Design review of a nanobody against the death-on-curing protein of Pseudonocardiaceae

Target sequence, which may be one domain of the protein: MTQYLELDDLLYLISAALRQEPKSIVRDWGALESALHRPRSTVFGVDAYVTLDEKAASLLHALARNHPLLDGNKRLAWLAARMFYVYNDHDLRASDARTADTLVREVAEGKHDADRLAEVLRFWVVELQ

Starting nanobody (VHH) sequence: QVQLQESGGGLEQPGGSLRLSCATSGVALSDLNPGWYRQAPGKQRELVATFPRPGFPLYADFVEGRFTISRDNAKNTVYLQMNGLRPEDTAVYYCHAFRSNVRIRSSKAYWGQGTQVTVSS

In silico complex, binder last:
Amino acid sequence: MTQYLELDDLLYLISAALRQEPKSIVRDWGALESALHRPRSTVFGVDAYVTLDEKAASLLHALARNHPLLDGNKRLAWLAARMFYVYNDHDLRASDARTADTLVREVAEGKHDADRLAEVLRFWVVELQ
Amino acid sequence: QVQLQESGGGLEQPGGSLRLSCATSGVALSDLNPGWYRQAPGKQRELVATFPRPGFPLYADFVEGRFTISRDNAKNTVYLQMNGLRPEDTAVYYCHAFRSNVRIRSSKAYWGQGTQVTVSS
């Protein structure tokens, strides 16, 4: 059964990783919550994002594209996707930090839709024992 | 009053290992989201490892599988096992914890005083 992030997880990442107070850095709470819930979205009772990689990509894509924070959206997007994988017994391990940064920047610039992003993430996903 | 006390830092050679400990008091560790941060000279303090939920460790990318965070709630202690140490791991390592009040869109952070880790070249 898929383990999804909750709002508490995103606020934790903002506090712990971005070292910002959520109330001072969140620009649009609606946009933040919309991105949070995207991986579990359904259309006529059927999951809009089926695989773990598609669900992770939908989260990363929404956070990077919808600008829920005043700053740090790209870093939040990456960390949230990693957290989602970890909750589901995987991890997202790019070959290096520059490659991960380039991917997330390209997503923020509109160069990857969620489906294509899922394909890229799959190459970096490892299963945890 | 919540207090965090680090120990276990020191001097090590490249490829070596250290185990950091953080004793918590004033609140049960089970009520906290603990983690480890580090600050190298001239750099900003950065996340190393954390537990956003019990049993779910999350690591910074630079850890690359070399460090392991763990917790013993009965002993109110958080650990960081550091293997494969490199000169760039040289920093002051801080124990850190949040009290989980994120439902009210706020959190309270607690910091230890830090313990020095030095990896010689």
């Amino acid at each position: 059964m898929t383990q999804y992030l909750e709002l508490d997880d995103l606020l934790y990442l903002i506090s712990a990783a971005l070292r910002q107070e959520p109330k001072s850095i969140v620009r649009d709470w609606g946009a933040l919550e919309s991105a949070l819930h995207r991986p579990r979205s359904t259309v006529f009772g059927v999951d809009a994002y089926v695989t773990l990689d598609e669900k992770a990509a939908s989260l990363l894509h929404a956070l990077a594209r919808n600008h829920p924070l005043l700053d740090g959206n790209k870093r939040l997007a990456w960390l949230a996707a990693r957290m989602f994988y970890v909750y589901n017994d995987h991890d997202l391990r790019a070959s290096d930090a520059r490659t991960a940064d380039t991917l997330v920047r390209e997503v923020a610039e509109g160069k990857h839709d969620a489906d294509r992003l899922a394909e890229v993430l799959r190459f970096w996903v490892v299963e945890l024992q | 009053q919540v207090q965090l006390q680090e120990s276990g830092g020191g001097l090590e050679q490249p490829g070596g290992s250290l185990r950091l400990s953080c004793a918590t008091s004033g609140v049960a560790l089970s009520d906290l989201n603990p983690g480890w941060y580090r600050q190298a000279p001239g750099k900003q303090r950065e996340l190393v490892a954390t537990f956003p939920r019990p049993g779910f460790p999350l690591y910074a990318d630079f850890v690359e599988g070399r460090f392991t965070i763990s917790r013993d709630n009965a002993k109110n202690t958080v650990y960081l096992q550091m293997n494969g140490l490199r000169p760039e791991d040289t920093a002051v390592y801080y124990c850190h914890a949040f009290r989980s009040n994120v439902r009210i869109r706020s959190s309270k952070a607690y910091w230890g005083q830090g313990t020095q880790v030095t990896v010689s070249s």

The site is mostly helical. Target Tyr12 lies at its center, with a hydrophobic patch of Met83, Val86 and Tyr87 facing the binder's CDR2, and a surface including Asp8, Leu11, Ser15, Trp29 and Glu33 facing CDR3. The framework also takes part: binder Tyr37 hydrogen bonds to the backbone of target Ala16, and binder Asp61 forms a salt bridge with target Arg82.

All structures and binding outcomes here are computed predictions, not measurements. Numbering is sequential along each chain and follows no antibody scheme. Every replacement is in the binder, and each step is made on the baseline, the best design so far.

The first step is Leu58→Met + Arg103→Lys. Leu58 in CDR2 rests against target Arg82, while Arg103 in CDR3 has no steady partner. With these replacements, predicted binding appears enhanced, and the variant becomes the baseline. Met58 keeps target Arg82 and also reaches Met83 and Val86, whereas Lys103 stays free. The flexible methionine spreading over the hydrophobic patch is the likelier cause, though the pair is not separated.

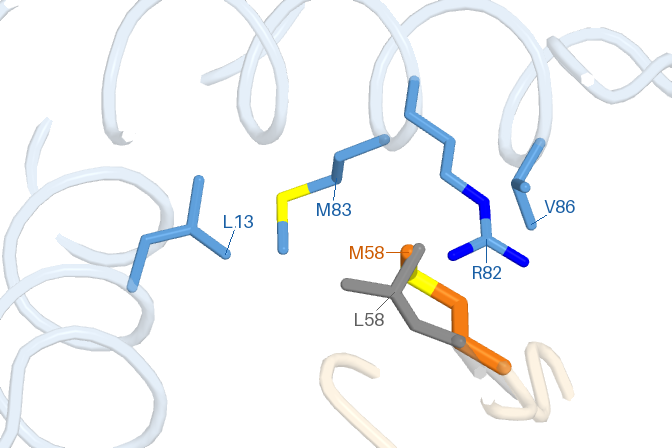
Leu58→Met, with the old side chain gray, the new one orange, and target Leu13, Arg82, Met83 and Val86 blue. Only one of the repeated predictions is pictured each time, with dashes for its possible hydrogen bonds; the discussion ignores those that don't recur across predictions.

Next comes Arg53→Trp + Pro57→Met, both in CDR2. Arg53 forms a salt bridge with target Asp9, hydrogen bonds to the Tyr4 backbone, and both hydrogen bonds to and lies against Tyr87. Pro57 only grazes target Val86. Swapping in the pair is predicted to leave a far weaker binder, and the baseline stands. No reliable pose emerges. Tryptophan cannot reproduce arginine's charged network, which may explain the loss, although Met57 could contribute.

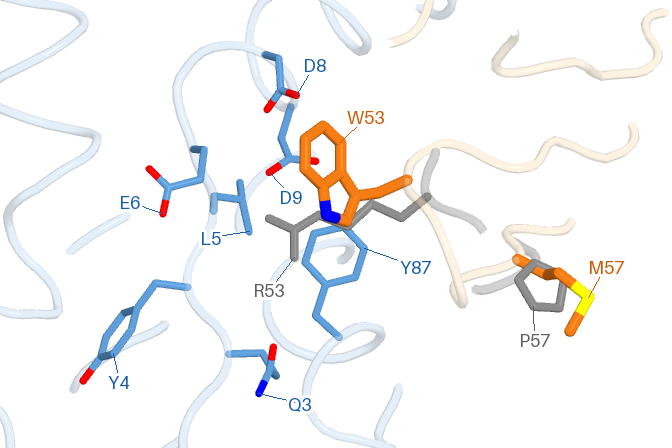
Arg53→Trp + Pro57→Met, laid onto the earlier pose near target Tyr4, Asp9 and Tyr87.

Phe98→Gln + Arg105→Leu alters CDR3. Phe98 covers target Tyr12, Ser15 and Ala16, and Arg105 lies along target Trp29 while pairing with Glu33. Compared with the baseline, this produces about equivalent modeled binding and is not kept. Gln98 only brushes its former partners, and Leu105 sits against target Leu11, Lys23 and Trp29. Binder Met58 loses target Val86, and binder Val102 loses target Leu7. Leucine's added hydrophobic contact may offset these losses.

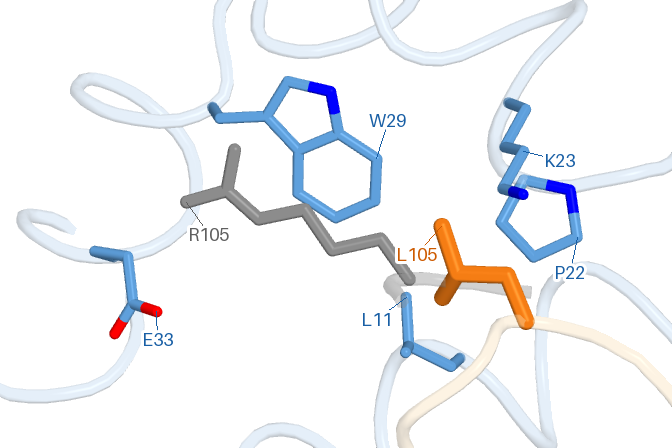
Arg105→Leu beside target Leu11, Lys23, Trp29 and Glu33.

Asn33→Val changes a CDR1 residue that leans on target Tyr12. This variant is expected to bind far less tightly than the baseline and is set aside. It cannot be placed on the target with confidence, so there are no contacts to explain the drop.

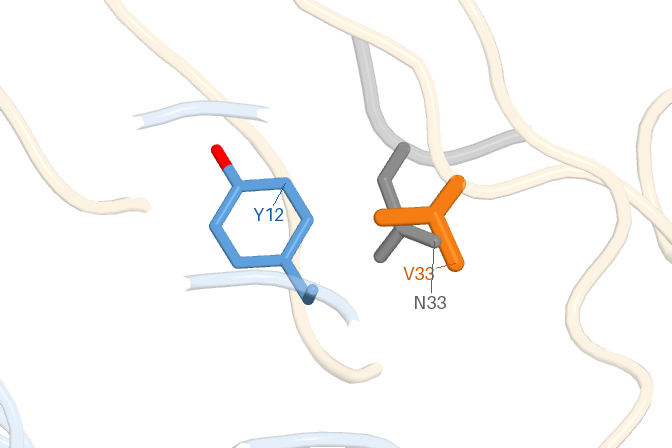
Asn33→Val beside target Tyr12.

Pro52→Ala + Ser107→Trp follows. Pro52 in CDR2 nestles among target Tyr12, Met83 and Tyr87, and Ser107 in CDR3 hydrogen bonds to target Ser15 and touches Pro22. In the prediction, the pair comes out far behind the baseline and is dropped. Its binding geometry is uncertain. Losing proline's packing and rigidity could be responsible, as could forcing a large indole into the space of a serine.

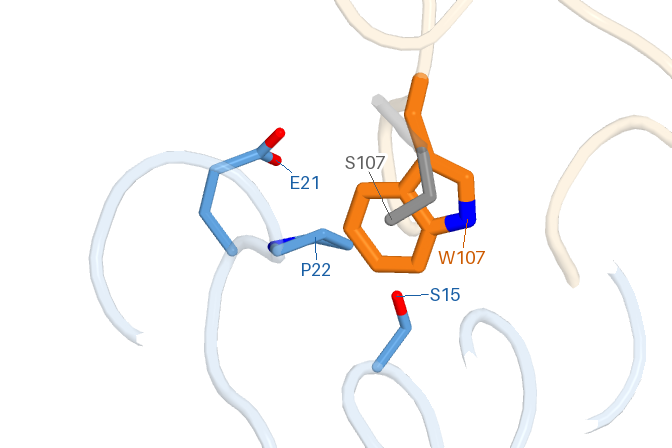
Ser107→Trp, laid onto the earlier pose near target Ser15, Glu21 and Pro22.

Phe56→Tyr adds a hydroxyl to the CDR2 ring that lies on target Val86 and Tyr87. Relative to the baseline, it makes the computed interaction stronger, and it is carried forward. Tyr56 has the same two partners, so the contacts do not explain the gain. A more polar ring tip may simply suit the edge of this patch.

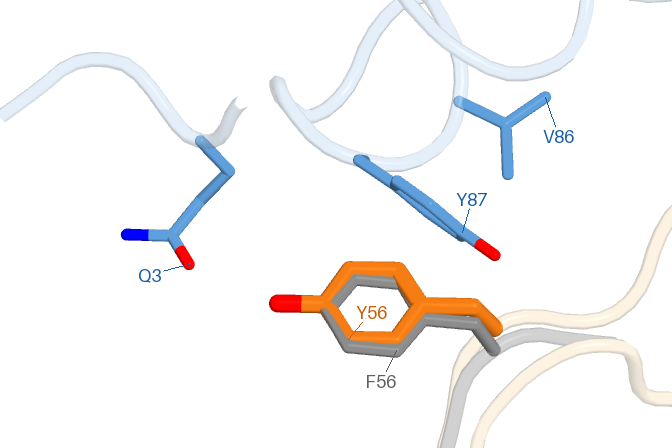
Phe56→Tyr with target Gln3, Val86 and Tyr87.

In Pro57→Thr + Arg105→Tyr, the old proline skims target Val86, and the old arginine engages target Trp29 and Glu33. In the presence of both replacements, predicted binding appears essentially unaffected, so the baseline is unchanged. Thr57 remains marginal. Tyr105 packs against target Leu7 and Trp29 and hydrogen bonds to Glu33, suggesting that a large neutral side chain can make up for the salt bridge.

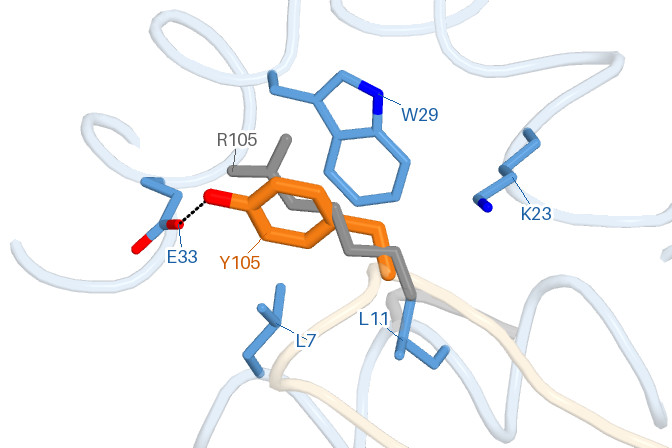
Arg105→Tyr with target Leu7, Leu11, Trp29 and Glu33.

The next step is Met58→Tyr + Ser107→Asp. Met58 spans target Arg82, Met83 and Val86, and Ser107 hydrogen bonds to target Ser15. These replacements are expected to leave a much weaker binder, and neither is retained. The model finds no convincing pose. A rigid ring may not fit where methionine bends, and aspartate may be repelled by nearby target Glu21.

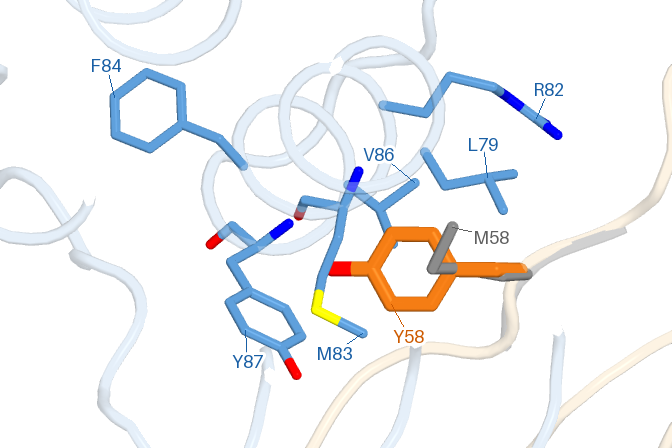
Met58→Tyr, laid onto the earlier pose near target Arg82, Met83 and Val86.

Arg53→Asn + Phe98→Val shortens two side chains. Arg53 engages target Tyr4, Asp9 and Tyr87, while Phe98 lies over target Tyr12 and Ser15. Against the baseline, the pair produces far looser predicted binding and is discarded. No dependable complex results. Asparagine lacks arginine's reach and charge, and valine offers less surface than phenylalanine, so either could be at fault.

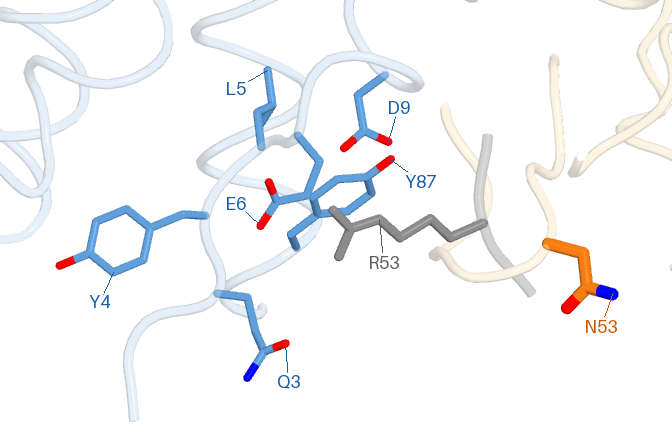
Arg53→Asn, laid onto the earlier pose near target Tyr4, Asp9 and Tyr87.

In Asn33→Val + Ala109→Leu, the old asparagine contacts target Tyr12, and the old alanine in CDR3 has no lasting contact. The variant is predicted to bind more tightly than the baseline and takes its place. Val33 stays on target Tyr12, and Leu109 reaches target Ala16. Binder Phe98 gains target Leu11 and binder Trp111 gains target Arg19, while binder Pro52 leaves target Tyr12. Since Val33 fares so poorly in its earlier step, its effect seems to depend on context. Leu109's new packing may support it, but Tyr56 has also arrived in between.

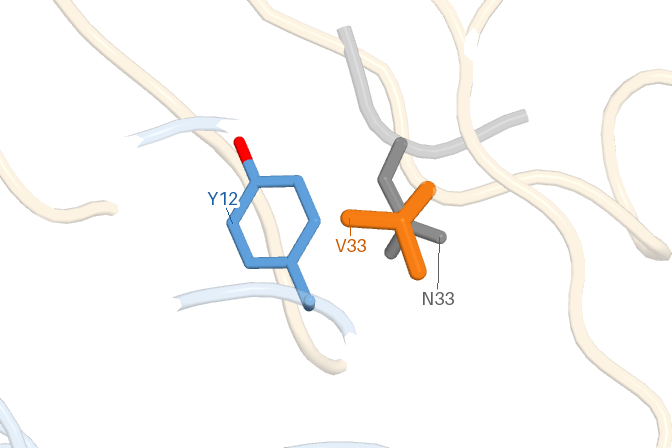
Asn33→Val next to target Tyr12.

Phe98→Met + Val102→Met replaces a ring touching target Leu11, Tyr12 and Ser15 and a CDR3 valine touching target Leu7 and Asp8. It comes out far behind the baseline in the model and is not adopted. Met98 retains only target Tyr12, and Met102 trades its packing for a backbone hydrogen bond to target Asp8. Binder Ile104 loses its backbone hydrogen bond to target Lys23, and binder Leu109 loses target Ala16. The more rigid original side chains may help seat the whole loop.

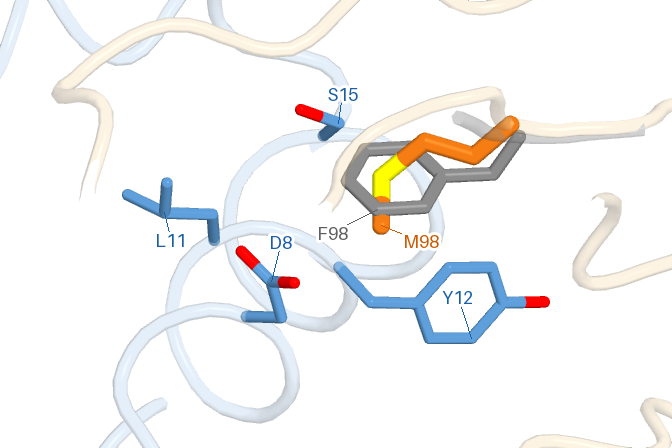
Phe98→Met with target Asp8, Leu11, Tyr12 and Ser15.

Met58→Phe + Ser106→Asp comes next. Met58 lies across target Arg82, Met83 and Val86, and Ser106 in CDR3 lightly touches target Leu11 and Lys23. The pair makes the predicted interaction far weaker, and the baseline holds. The binder adopts a different pose, with Phe58 on target Thr99, Leu103 and Val120 and with Asp106 lacking a steady partner. Together with the Tyr58 variant, this suggests that rings at binder position 58 fit the original patch poorly, though both variants also introduce an aspartate.

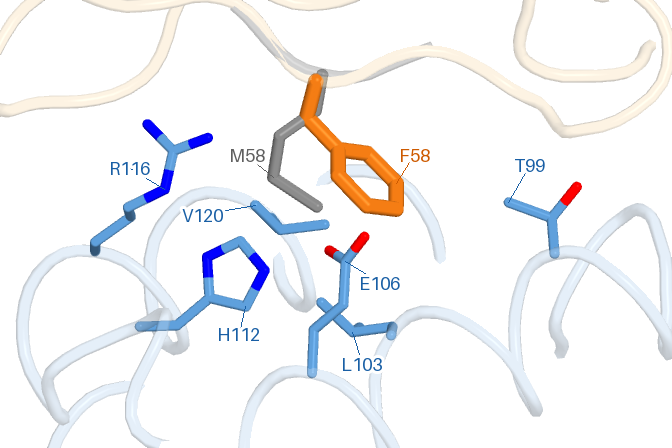
Met58→Phe, with the old binder laid onto the new pose near target Thr99, Leu103 and Val120.

In Arg99→Leu + Ser107→Gly, the old CDR3 arginine has no stable target contact, and the old serine hydrogen bonds to target Ser15. With this pair, modeled binding appears enhanced, and it becomes the baseline. Leu99 also has no steady partner. Gly107 gives up the hydrogen bond and just grazes target Glu21, to which binder Ser106 now hydrogen bonds. Glycine may let the loop settle differently, though an indirect effect of Leu99 is also possible.

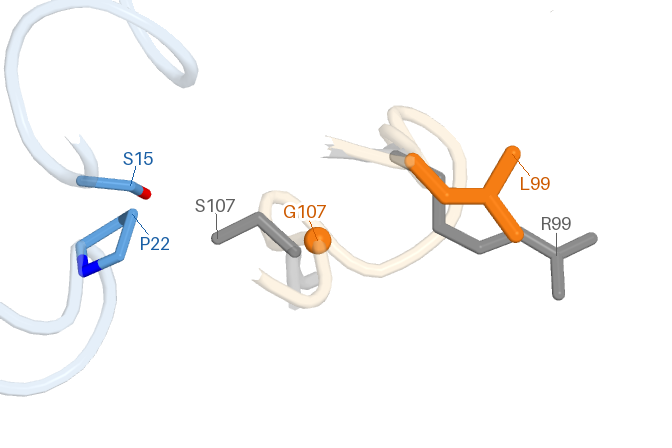
Arg99→Leu + Ser107→Gly with target Ser15 and Pro22.

Ile104→Leu + Arg105→Ser changes neighbors in CDR3. Ile104 makes a backbone hydrogen bond to target Lys23, and Arg105 still engages target Trp29 and Glu33. Swapping them in is predicted to give a weaker binder, so the baseline stays. Leu104 keeps the backbone bond, and Ser105 still touches target Trp29, but the salt bridge is gone, as is the bond from binder Ser106 to target Glu21. Serine is probably too small to compensate through packing.

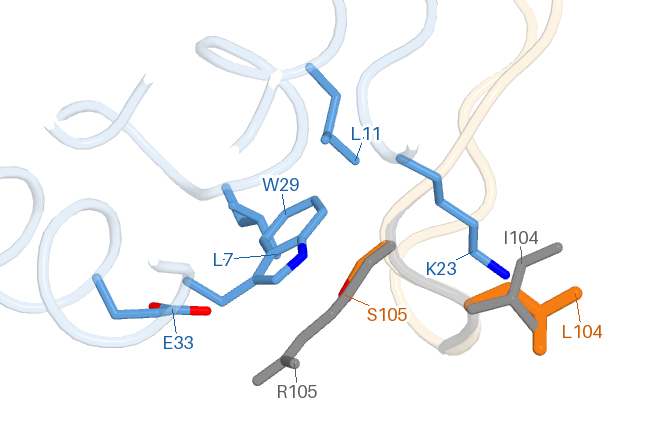
Ile104→Leu + Arg105→Ser with target Lys23, Trp29 and Glu33.

Arg105→Ser + Leu109→Asn replaces the same arginine along with the leucine resting on target Ala16. Compared with the baseline, it produces looser computed binding and is not kept. Ser105 again retains only target Trp29, and Asn109 shifts to target Ser15. Binder His96 loses a hydrogen bond to target Tyr12, and binder Val102 loses target Leu7. The shared Ser105 is a plausible cause in both steps, although it is never tested alone.

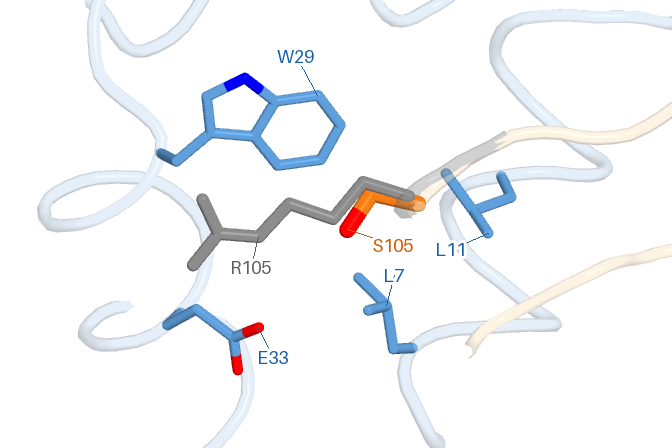
Arg105→Ser with target Leu7, Leu11, Trp29 and Glu33.

The best design overall carries Asn33→Val + Phe56→Tyr + Leu58→Met + Arg99→Leu + Arg103→Lys + Ser107→Gly + Ala109→Leu. It is predicted to bind far better than the start, and its interface is modeled with confidence.

Final sequence: QVQLQESGGGLEQPGGSLRLSCATSGVALSDLVPGWYRQAPGKQRELVATFPRPGYPMYADFVEGRFTISRDNAKNTVYLQMNGLRPEDTAVYYCHAFLSNVKIRSGKLYWGQGTQVTVSS

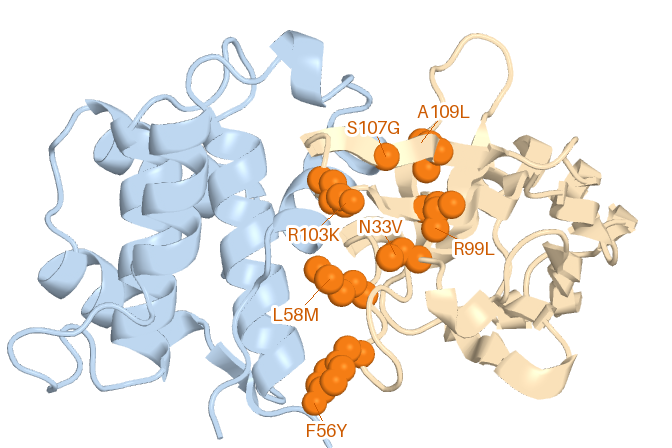
The whole final complex, with the target pale blue, the binder pale orange, and side chains that differ from the start as orange spheres.

The predictions favor a binder that surrounds target Tyr12, here through packing from binder Val33 and Phe98 and hydrogen bonds from binder Thr50 and His96. Val33 is favored only in designs that also have Tyr56 and Leu109. On the target's Met83, Val86 and Tyr87 patch, they favor binder Pro52, a flexible Met58 and an aromatic Tyr56, the only gain shown by a single replacement. The long, positive binder Arg53 reaches target Asp9, and framework Tyr37 and Asp61 keep their contacts, though those two are never varied.

In CDR3, the predictions favor valine at 102, a hydrophobic leucine at 109 against target Ala16, and a very small residue at 107. Position 105 appears to want a sizable side chain against target Trp29, with or without a charge. They disfavor replacing Arg53 or Pro52, rings at 58, methionines at both 98 and 102, serine at 105, aspartate at 106 or 107, and bulk at 107. Each of these cautions rests on paired replacements, so the blame on any one position remains an inference.